# Paired substitutions in a helical minibinder against the archaeal protein OsmC

The target is the osmotically inducible protein OsmC from Archaea, and the binder is an 81-residue minibinder.

Target sequence: MTQIVEWLHGSKAVTRNRKSQELHIDWDDGPSPVEMLIQSAGACSLADVVIGLKDRVFSKAWVEIEAERHDGTPRYVTSLHFHFYVRGEVPIKLLERLVEKAFEKYCSVTHSLRKDMHLTWESSVIN

Starting binder sequence: NEEARREKARRLGVLAKDIRELEALIDNVDSPNVAKFRKRLREAKAIYQAIKAEEDEDDIDDLQIEALHLIHTVVQMIRDQ

Here is the predicted structure of the unmutated complex.
């Protein structure tokens, strides 16, 4: 599975996957590579939650992620705390179960992170 | 109770639609993996039947989550062909 990240100029780069779909990067004036790593963990786990909510009615779903980093070089991510939110008619028990299952089984990105990274999560339903 | 029965029927309806759409995708795929995809389709149908027989709301939730992820995974595998 070949992925391309190509430097264009300055701090700008473009990615391409096998289907020529692109992301545009500016590592000085956009999300940093570390922030993109964190955002990928958010996107993957949130997608798993949304998949499991297919039979429910909700208007919004998002996740807020707080990160801690090593106090040295390299400044790798040591912990991530995820706070999932759903606005809609979703039982909190179902949301909590979906989040637990995402981190236990379904989220490929978080399973690909360092084994010693500390992951925690919590959930809220807003009406 | 009637609310639980109605909710279960609604969830089964969503799952039934997803299973029909997956079967249609598999019927039109040209892949050496088609037997693997059909095995997954049979597993999703088996989970559907397990939900029909189940009365514990927590167990129904777990079965529904499993079925939805299984179907999503197979759809992605087909799209990667």
């Amino acid at each position: 599975m070949t992925q391309i990240v190509e430097w264009l100029h300055g701090s700008k780069a473009v990615t391409r996957n096998r289907k020529s779909q692109e992301l545009h990067i500016d590592w000085d004036d956009g999300p940093s590579p570390v922030e993109m790593l964190i955002q990928s963990a958010g996107a993957c786990s949130l997608a798993d939650v949304v998949i499991g909510l297919k039979d429910r009615v909700f208007s919004k779903a998002w996740v807020e992620i707080e990160a801690e980093r090593h106090d040295g070089t390299p400044r790798y991510v040591t912990s991530l705390h995820f706070h999932f939110y759903v606005r809609g008619e979703v039982p909190i028990k179902l949301l909590e179960r979906l989040v637990e299952k995402a981190f236990e089984k379904y989220c490929s990105v978080t399973h690909s992170l360092r084994k010693d990274m500390h992951l925690t999560w919590e959930s809220s339903v807003i009406n | 109770n009637e609310e639980a029965r109605r909710e279960k029927a609604r969830r089964l309806g969503v799952l039934a639609k997803d299973i029909r759409e997956l079967e249609a995708l598999i019927d039109n795929v040209d892949s050496p993996n088609v037997a693997k995809f059909r095995k997954r389709l049979r597993e999703a149908k088996a989970i559907y039947q397990a939900i029909k027989a189940e009365e514990d709301e927590d167990d129904i939730d777990d079965l529904q989550i499993e079925a939805l992820h299984l179907i999503h995974t197979v759809v992605q595998m087909i799209r990667d062909q």

The complexes and the binding outcomes described here are all computed predictions, not laboratory measurements.

1. The first variant, Q64L/M77Q, alters two positions on helix 3 of the starting design, which serves as the first running best. Predicted binding strength for the Q64L/M77Q variant seems higher than for the running best. In the starting design Q64 hydrogen-bonds to the target's D55; L64 makes only slight contact with it. Residue 77 has no steady target contact before or after. Elsewhere, the binder's R10 gains a salt bridge with D55, while E7 comes near that same acid. The new ion pair may outweigh the lost hydrogen bond, though the two substitutions cannot be separated. Both are carried forward.

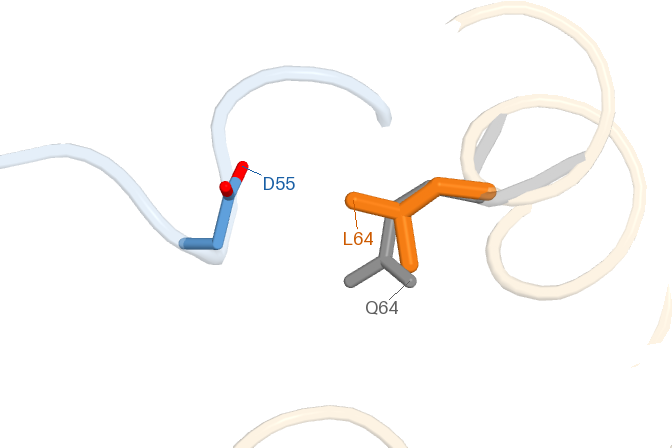
Close-up of Q64L, with the old side chain in gray, the new one in orange and the target's D55 in blue. The close-ups each come from a single predicted structure, whose polar contacts are dashed; some don't hold up in repeat predictions, and the text doesn't count them.

2. The next variant, D18S/E66D, changes one residue on helix 1 and one on helix 3. When D18S/E66D is modeled, the complex with the target is stabilized. D18 forms a salt bridge with the target's K54, which S18 replaces with a hydrogen bond. E66 makes only slight contact with the target's Y106, whereas D66 forms salt bridges with K101 and K105 and a hydrogen bond to Y106. The binder's D62 also gains a backbone hydrogen bond to K101. A plausible reason is that the new acid contacts at this basic patch more than repay the charge given up at K54. Both substitutions join the running best.

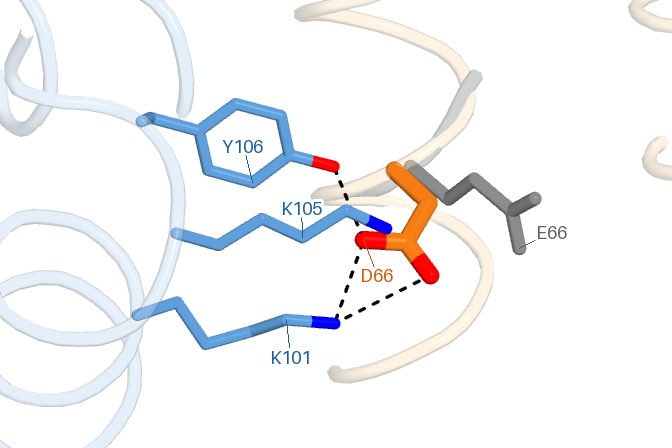
Close-up of E66D beside the target's K101, K105 and Y106.

3. L64K/D80N places a lysine at position 64 and removes a charge near the end of helix 3. According to the model, L64K/D80N appears to compromise binding. K64 gains a salt bridge with the target's D55 and a hydrogen bond to the backbone of G52, but it also sits near the like-charged R56. At the same time, the salt bridges from the binder's E7 to R56 and from R10 to D55 disappear. N80 keeps a hydrogen bond to the target's K19 in place of D80's salt bridge. The added lysine may simply disturb charge pairs that were already in place. The running best keeps L64 and D80.

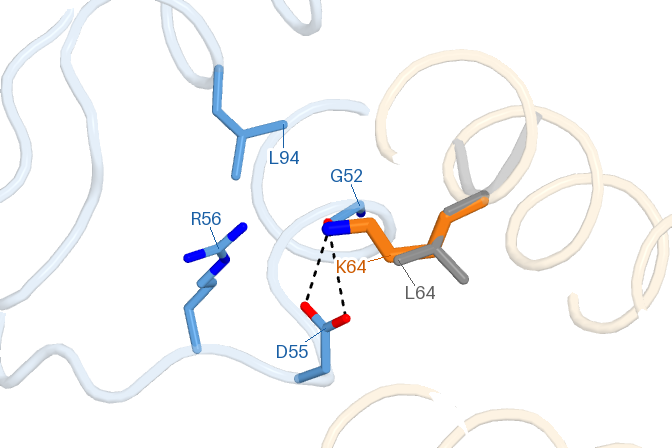
Close-up of L64K near the target's G52, D55, R56 and L94.

4. V14R/D62W puts a large charged residue on helix 1 and a large aromatic one on helix 3. Judged against the running best, the V14R/D62W variant's predicted hold on the target is much looser. V14 lies against the target's K54 and D55; R14 keeps D55, adding a hydrogen bond to its backbone, but loses K54. D62 has a salt bridge with R97 and a backbone hydrogen bond to K101. W62 covers both residues without either interaction. The binder's D58 and D61 now pair with R97, yet R10 loses its contacts with D55. Tryptophan's lack of negative charge may suit this basic surface poorly, but the share of each substitution is unknown. Neither is kept.

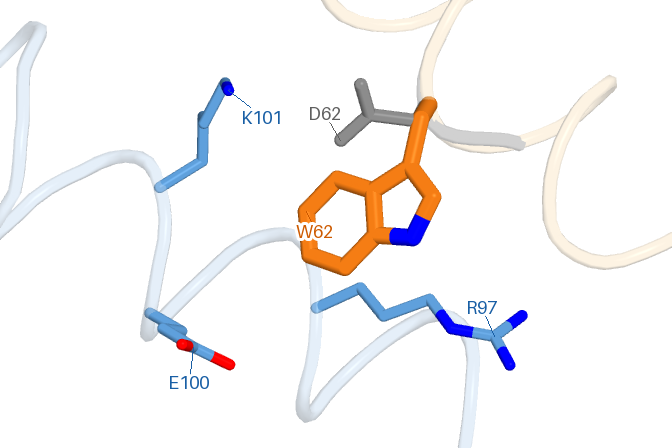
Close-up of D62W beside the target's R97, E100 and K101.

5. E7R/R10F replaces two charged residues on helix 1. Predicted binding strength for the E7R/R10F variant seems far lower than for the running best. E7 forms a salt bridge with the target's R56, while R7 has no steady target contact. R10 holds D55 through a salt bridge and a hydrogen bond to its backbone; F10 only rests against that acid. The likely problem is electrostatic: arginine cannot pair with R56, and phenylalanine offers no charge to D55. The running best is unchanged.

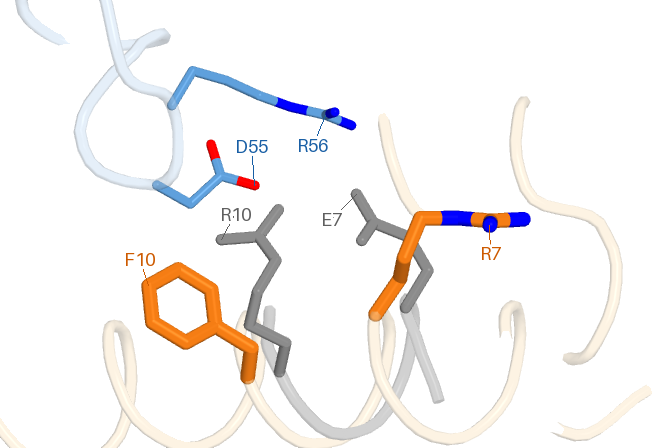
Close-up of E7R and R10F near the target's D55 and R56.

6. D58Q/H69V introduces two uncharged side chains on helix 3. When D58Q/H69V is modeled, the complex with the target is destabilized. D58 forms a salt bridge with the target's K93, and Q58 retains only a slight contact. H69 hydrogen-bonds to the backbone of D48 and lies against D48, I51 and Y106; V69 touches only Y106. Both replacements give up polar interactions that their side chains cannot restore in kind, which may explain the result. D58 and H69 stay in the running best.

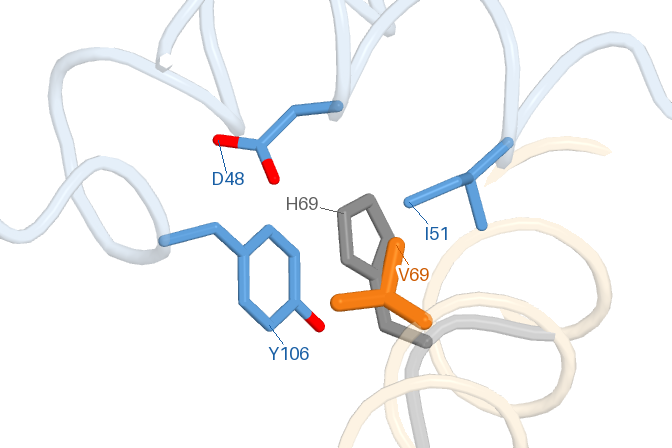
Close-up of H69V near the target's D48, I51 and Y106.

7. L68F/I71T enlarges one helix 3 side chain and makes another polar. According to the model, L68F/I71T appears to boost binding. L68 sits against the target's G52 and K54, and F68 covers those two plus I51 and D55. Residue 71 has no steady target contact in either form. The gain comes despite the loss of R10's salt bridge with D55, although R10 keeps its hydrogen bond to that residue's backbone. The broader nonpolar surface of phenylalanine is the likeliest contributor, but a part played by I71T cannot be excluded. Both substitutions are carried forward.

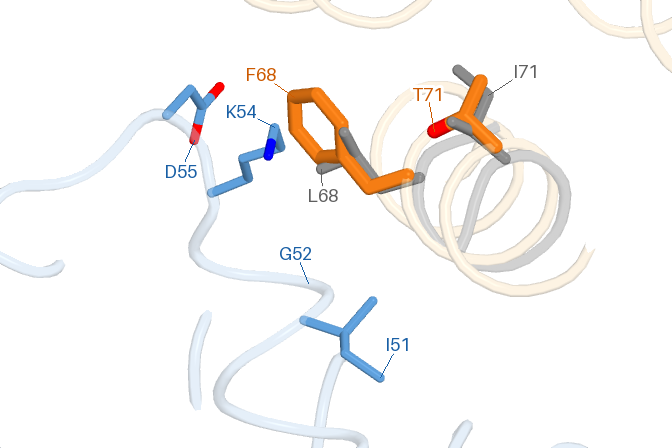
Close-up of L68F and I71T near the target's I51, G52, K54 and D55.

8. D61F/F68Q adds an aromatic ring at one helix 3 position and removes one at another. Judged against the running best, the D61F/F68Q variant's predicted hold on the target is much looser. Residue 61 lies against the target's L94 in both forms. Q68, however, keeps only K54 and gives up I51, G52 and D55. The binder's I65 also loses its contact with L94, while S18 gains a hydrogen bond to K54. Glutamine's smaller, polar side chain probably covers this patch less well than phenylalanine. The running best retains D61 and F68.

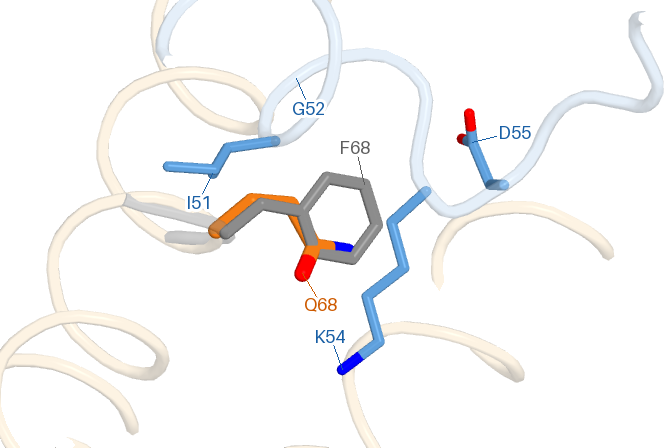
Close-up of F68Q near the target's I51, G52, K54 and D55.

9. R11H/F68Y changes a helix 1 arginine and adds a hydroxyl group to the ring on helix 3. Predicted binding strength for the R11H/F68Y variant seems lower than for the running best. R11 lies against the target's D55 and forms a salt bridge with it; H11 keeps only a hydrogen bond. Y68 preserves all of F68's contacts and adds a hydrogen bond to D55, so the contacts at position 68 do not explain the loss. E7 also gives up its salt bridge with R56, while the binder's D61 gains one. Weaker charge pairing at D55 is a possible cause. Neither substitution is kept.

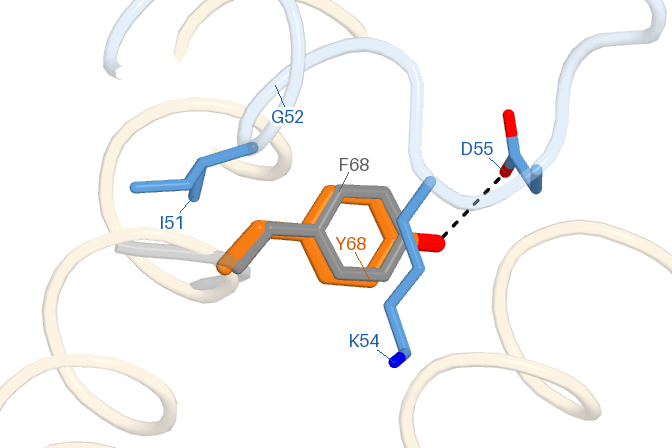
Close-up of F68Y near the target's I51, G52, K54 and D55.

10. E7Y/I65V alters a charged residue on helix 1 and trims a nonpolar one on helix 3. When E7Y/I65V is modeled, the complex with the target is strongly destabilized. Y7 lies against the target's R56 and hydrogen-bonds to it, but E7's salt bridge is gone. I65 touches L94, R97, L98 and K101, whereas the smaller V65 reaches only L98 and K101. Lost charge pairing and reduced nonpolar cover may both matter, and the variant does not divide the effect between them. E7 and I65 remain.

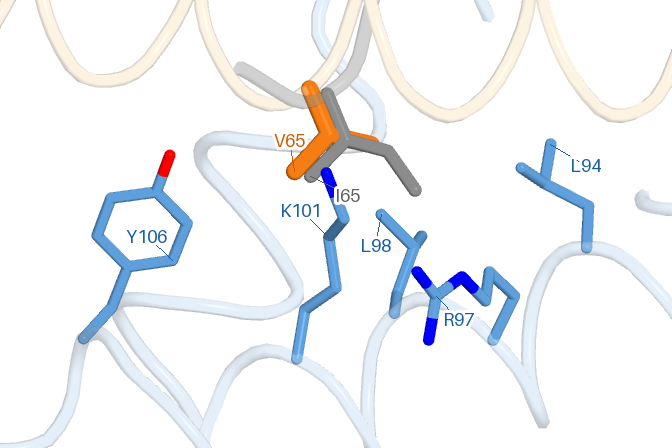
Close-up of I65V near the target's L94, R97, L98, K101 and Y106.

11. R10D/R11N removes two neighboring positive charges from helix 1. According to the model, R10D/R11N appears to compromise binding severely. R10 hydrogen-bonds to the backbone of the target's D55, and D10 has no steady target contact. N11 still touches D55 and hydrogen-bonds to it, but cannot form R11's salt bridge. The binder's D61 gains a salt bridge with R56, which evidently does not compensate. Losing positive charge beside an acidic residue is a reasonable explanation. Both arginines stay.

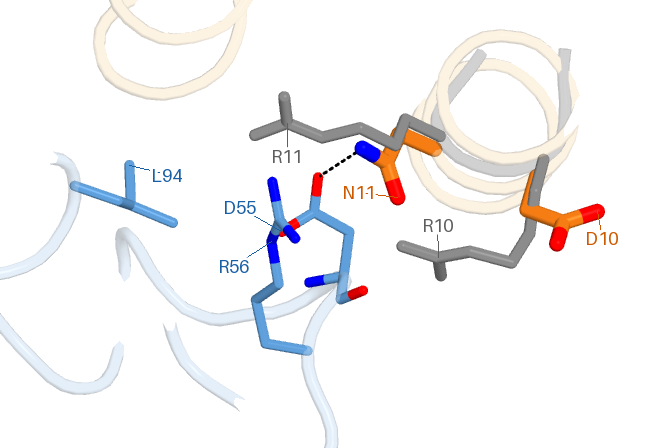
Close-up of R10D and R11N near the target's D55, R56 and L94.

12. F68A/H69Y shrinks one helix 3 side chain and enlarges its neighbor. Judged against the running best, the F68A/H69Y variant's predicted hold on the target is much looser. A68 touches only the target's I51, losing G52, K54 and D55. Y69 reproduces H69's listed contacts with D48, I51 and Y106, including the hydrogen bond to the backbone of D48. The binder's V14 also loses K54. The small alanine probably leaves much of the patch uncovered, although a cost from tyrosine cannot be ruled out. The running best stands.

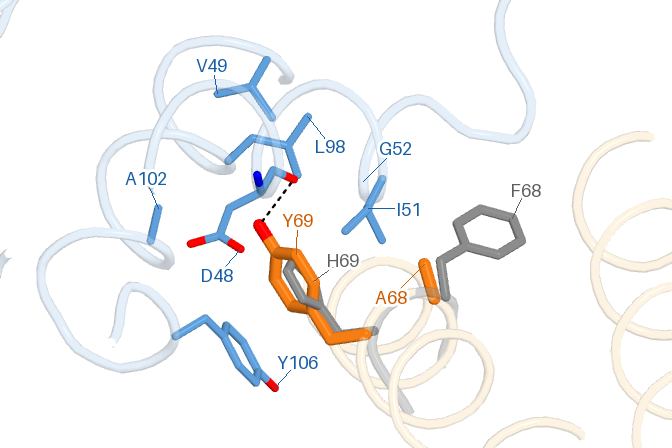
Close-up of F68A and H69Y, with the target's D48, I51, G52 and Y106 among the residues drawn.

13. V14F/F68R places a ring on helix 1 and exchanges the one on helix 3 for a positive charge. Predicted binding strength for the V14F/F68R variant seems far lower than for the running best. F14 keeps V14's contact with the target's D55 but not the one with K54. R68 still lies against I51, G52 and K54, yet it loses D55 and brings like charge close to K54. Contacts from I65 to L94 and from H69 to the backbone of D48 vanish too. Charge repulsion at K54 may contribute. Neither substitution is carried forward.

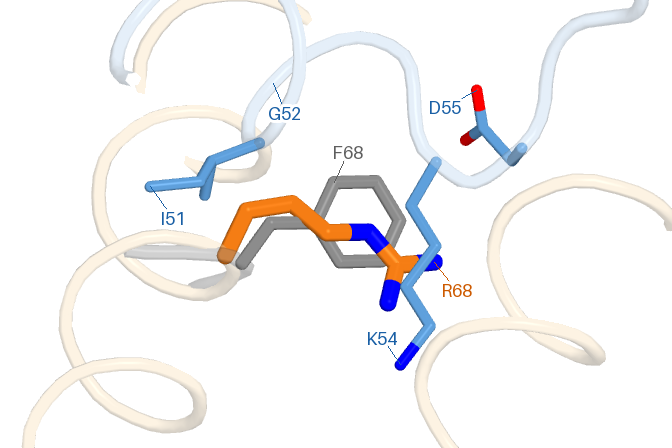
Close-up of F68R near the target's I51, G52, K54 and D55.

14. R10E/D62G reverses a charge on helix 1 and removes a side chain on helix 3. When R10E/D62G is modeled, the complex with the target is strongly destabilized. E10 has no steady target contact, so R10's hydrogen bond to the backbone of D55 is lost. D62 has a salt bridge with the target's R97 and a backbone hydrogen bond to K101; G62 makes only slight contact with either. A negative charge near D55 and a missing one near R97 both look unfavorable. The running best retains R10 and D62.

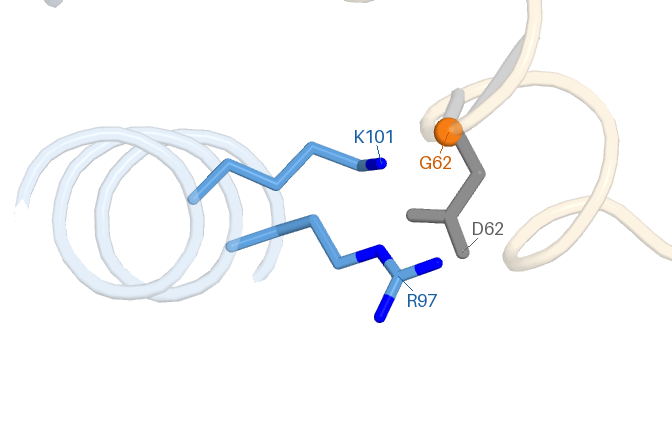
Close-up of D62G near the target's R97 and K101.

15. D61N/D62K removes one negative charge from helix 3 and reverses the next. According to the model, D61N/D62K appears to compromise binding severely. N61 still lies against the target's L94, as D61 does. K62 touches R97 and K101 but places like charge near R97, where D62 forms a salt bridge. The binder's D58 shifts its pairing from K93 to R97, and I65 loses L94. Repulsion between K62 and the basic surface is the simplest inference. Neither substitution is kept.

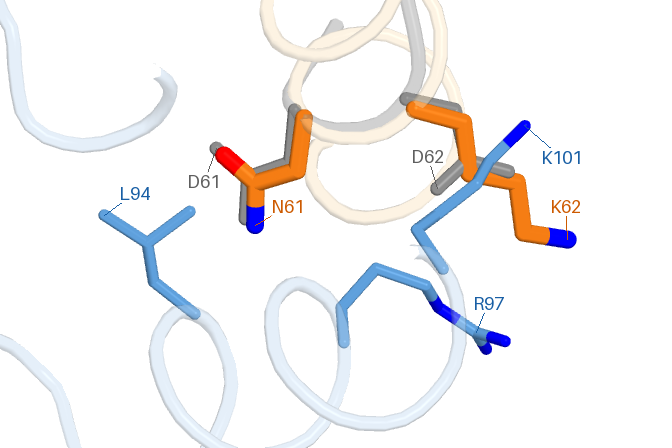
Close-up of D61N and D62K near the target's L94, R97 and K101.

16. D66E/H69K lengthens an acid and introduces a lysine on helix 3. Judged against the running best, the D66E/H69K variant's predicted hold on the target is looser. E66 loses D66's salt bridges with the target's K101 and K105, keeping only slight contact with Y106. K69 forms a salt bridge with D48 and touches Y106, but gives up I51 and the hydrogen bond to D48's backbone. The loss of two charge pairs at position 66 may outweigh the one gained at 69. D66 and H69 remain.

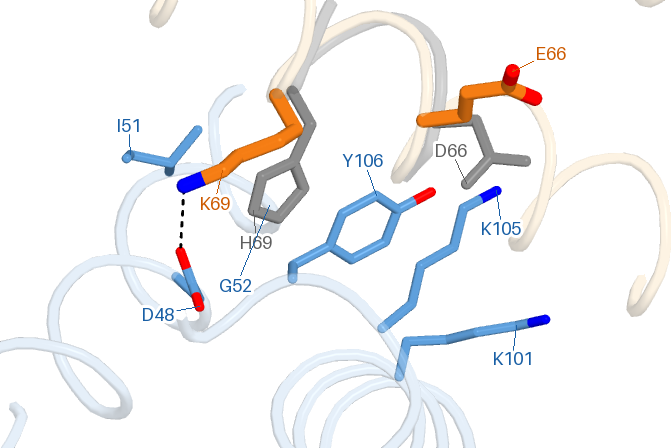
Close-up of D66E and H69K, with the target's D48, I51, K101, K105 and Y106 among the residues drawn.

17. E7R/D58T removes an acid from each of helices 1 and 3. Predicted binding strength for the E7R/D58T variant seems lower than for the running best. Neither R7 nor T58 has a steady target contact, so the salt bridges from E7 to the target's R56 and from D58 to K93 are both lost. R10 also loses its hydrogen bond to the backbone of D55, while S18 gains one to K54. The missing acids probably leave two basic target residues without partners. The running best is unchanged.

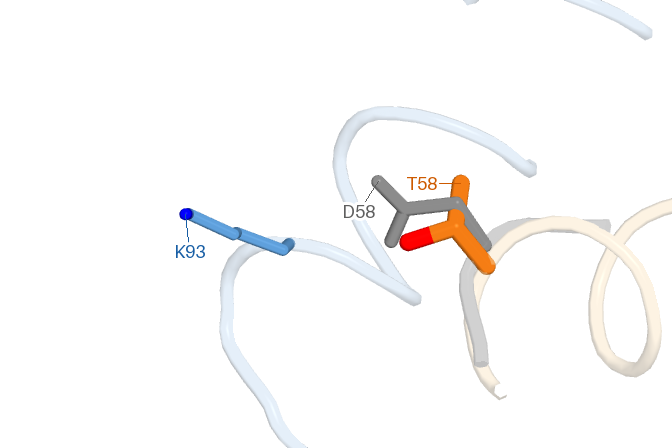
Close-up of D58T near the target's K93.

The overall best is the variant reached in paragraph 7, which combines Q64L, M77Q, D18S, E66D, L68F and I71T and is predicted to bind far more strongly than the starting design.

Final binder sequence: NEEARREKARRLGVLAKSIRELEALIDNVDSPNVAKFRKRLREAKAIYQAIKAEEDEDDIDDLLIDAFHLTHTVVQQIRDQ

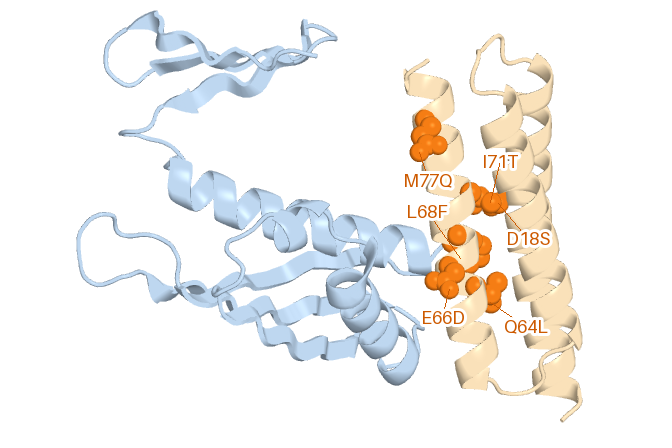
The whole final complex, with the target in pale blue, the binder in pale orange and the side chains that differ from the start as orange spheres.

The predictions favor a binder whose charges oppose those of the target. On helix 3, acids at positions 58, 62 and 66 face the target's K93, R97, K101 and K105, and at position 66 aspartate is favored over glutamate. On helix 1, E7 pairs with R56, while arginines at 10 and 11 hold D55. Every replacement tried at these positions, apart from E66D, accompanies a predicted loss, though always alongside a second substitution.

Between these charges, the target's I51, G52, K54 and D55 favor a large aromatic side chain at position 68. Leucine, glutamine, alanine and arginine all cover less of this patch; tyrosine covers it fully, and its own effect remains unresolved. I65 suits the nonpolar surface around L94 and L98, and H69 combines a hydrogen bond to D48's backbone with contact to I51 and Y106. At position 64, leucine appears preferable to lysine.

The predictions advise against like charge near R56, K54 or R97, and against trading a salt bridge for surface contact alone. The evidence is thinner at positions 14, 61 and 80, where the contacts change little or the partner substitution may be responsible.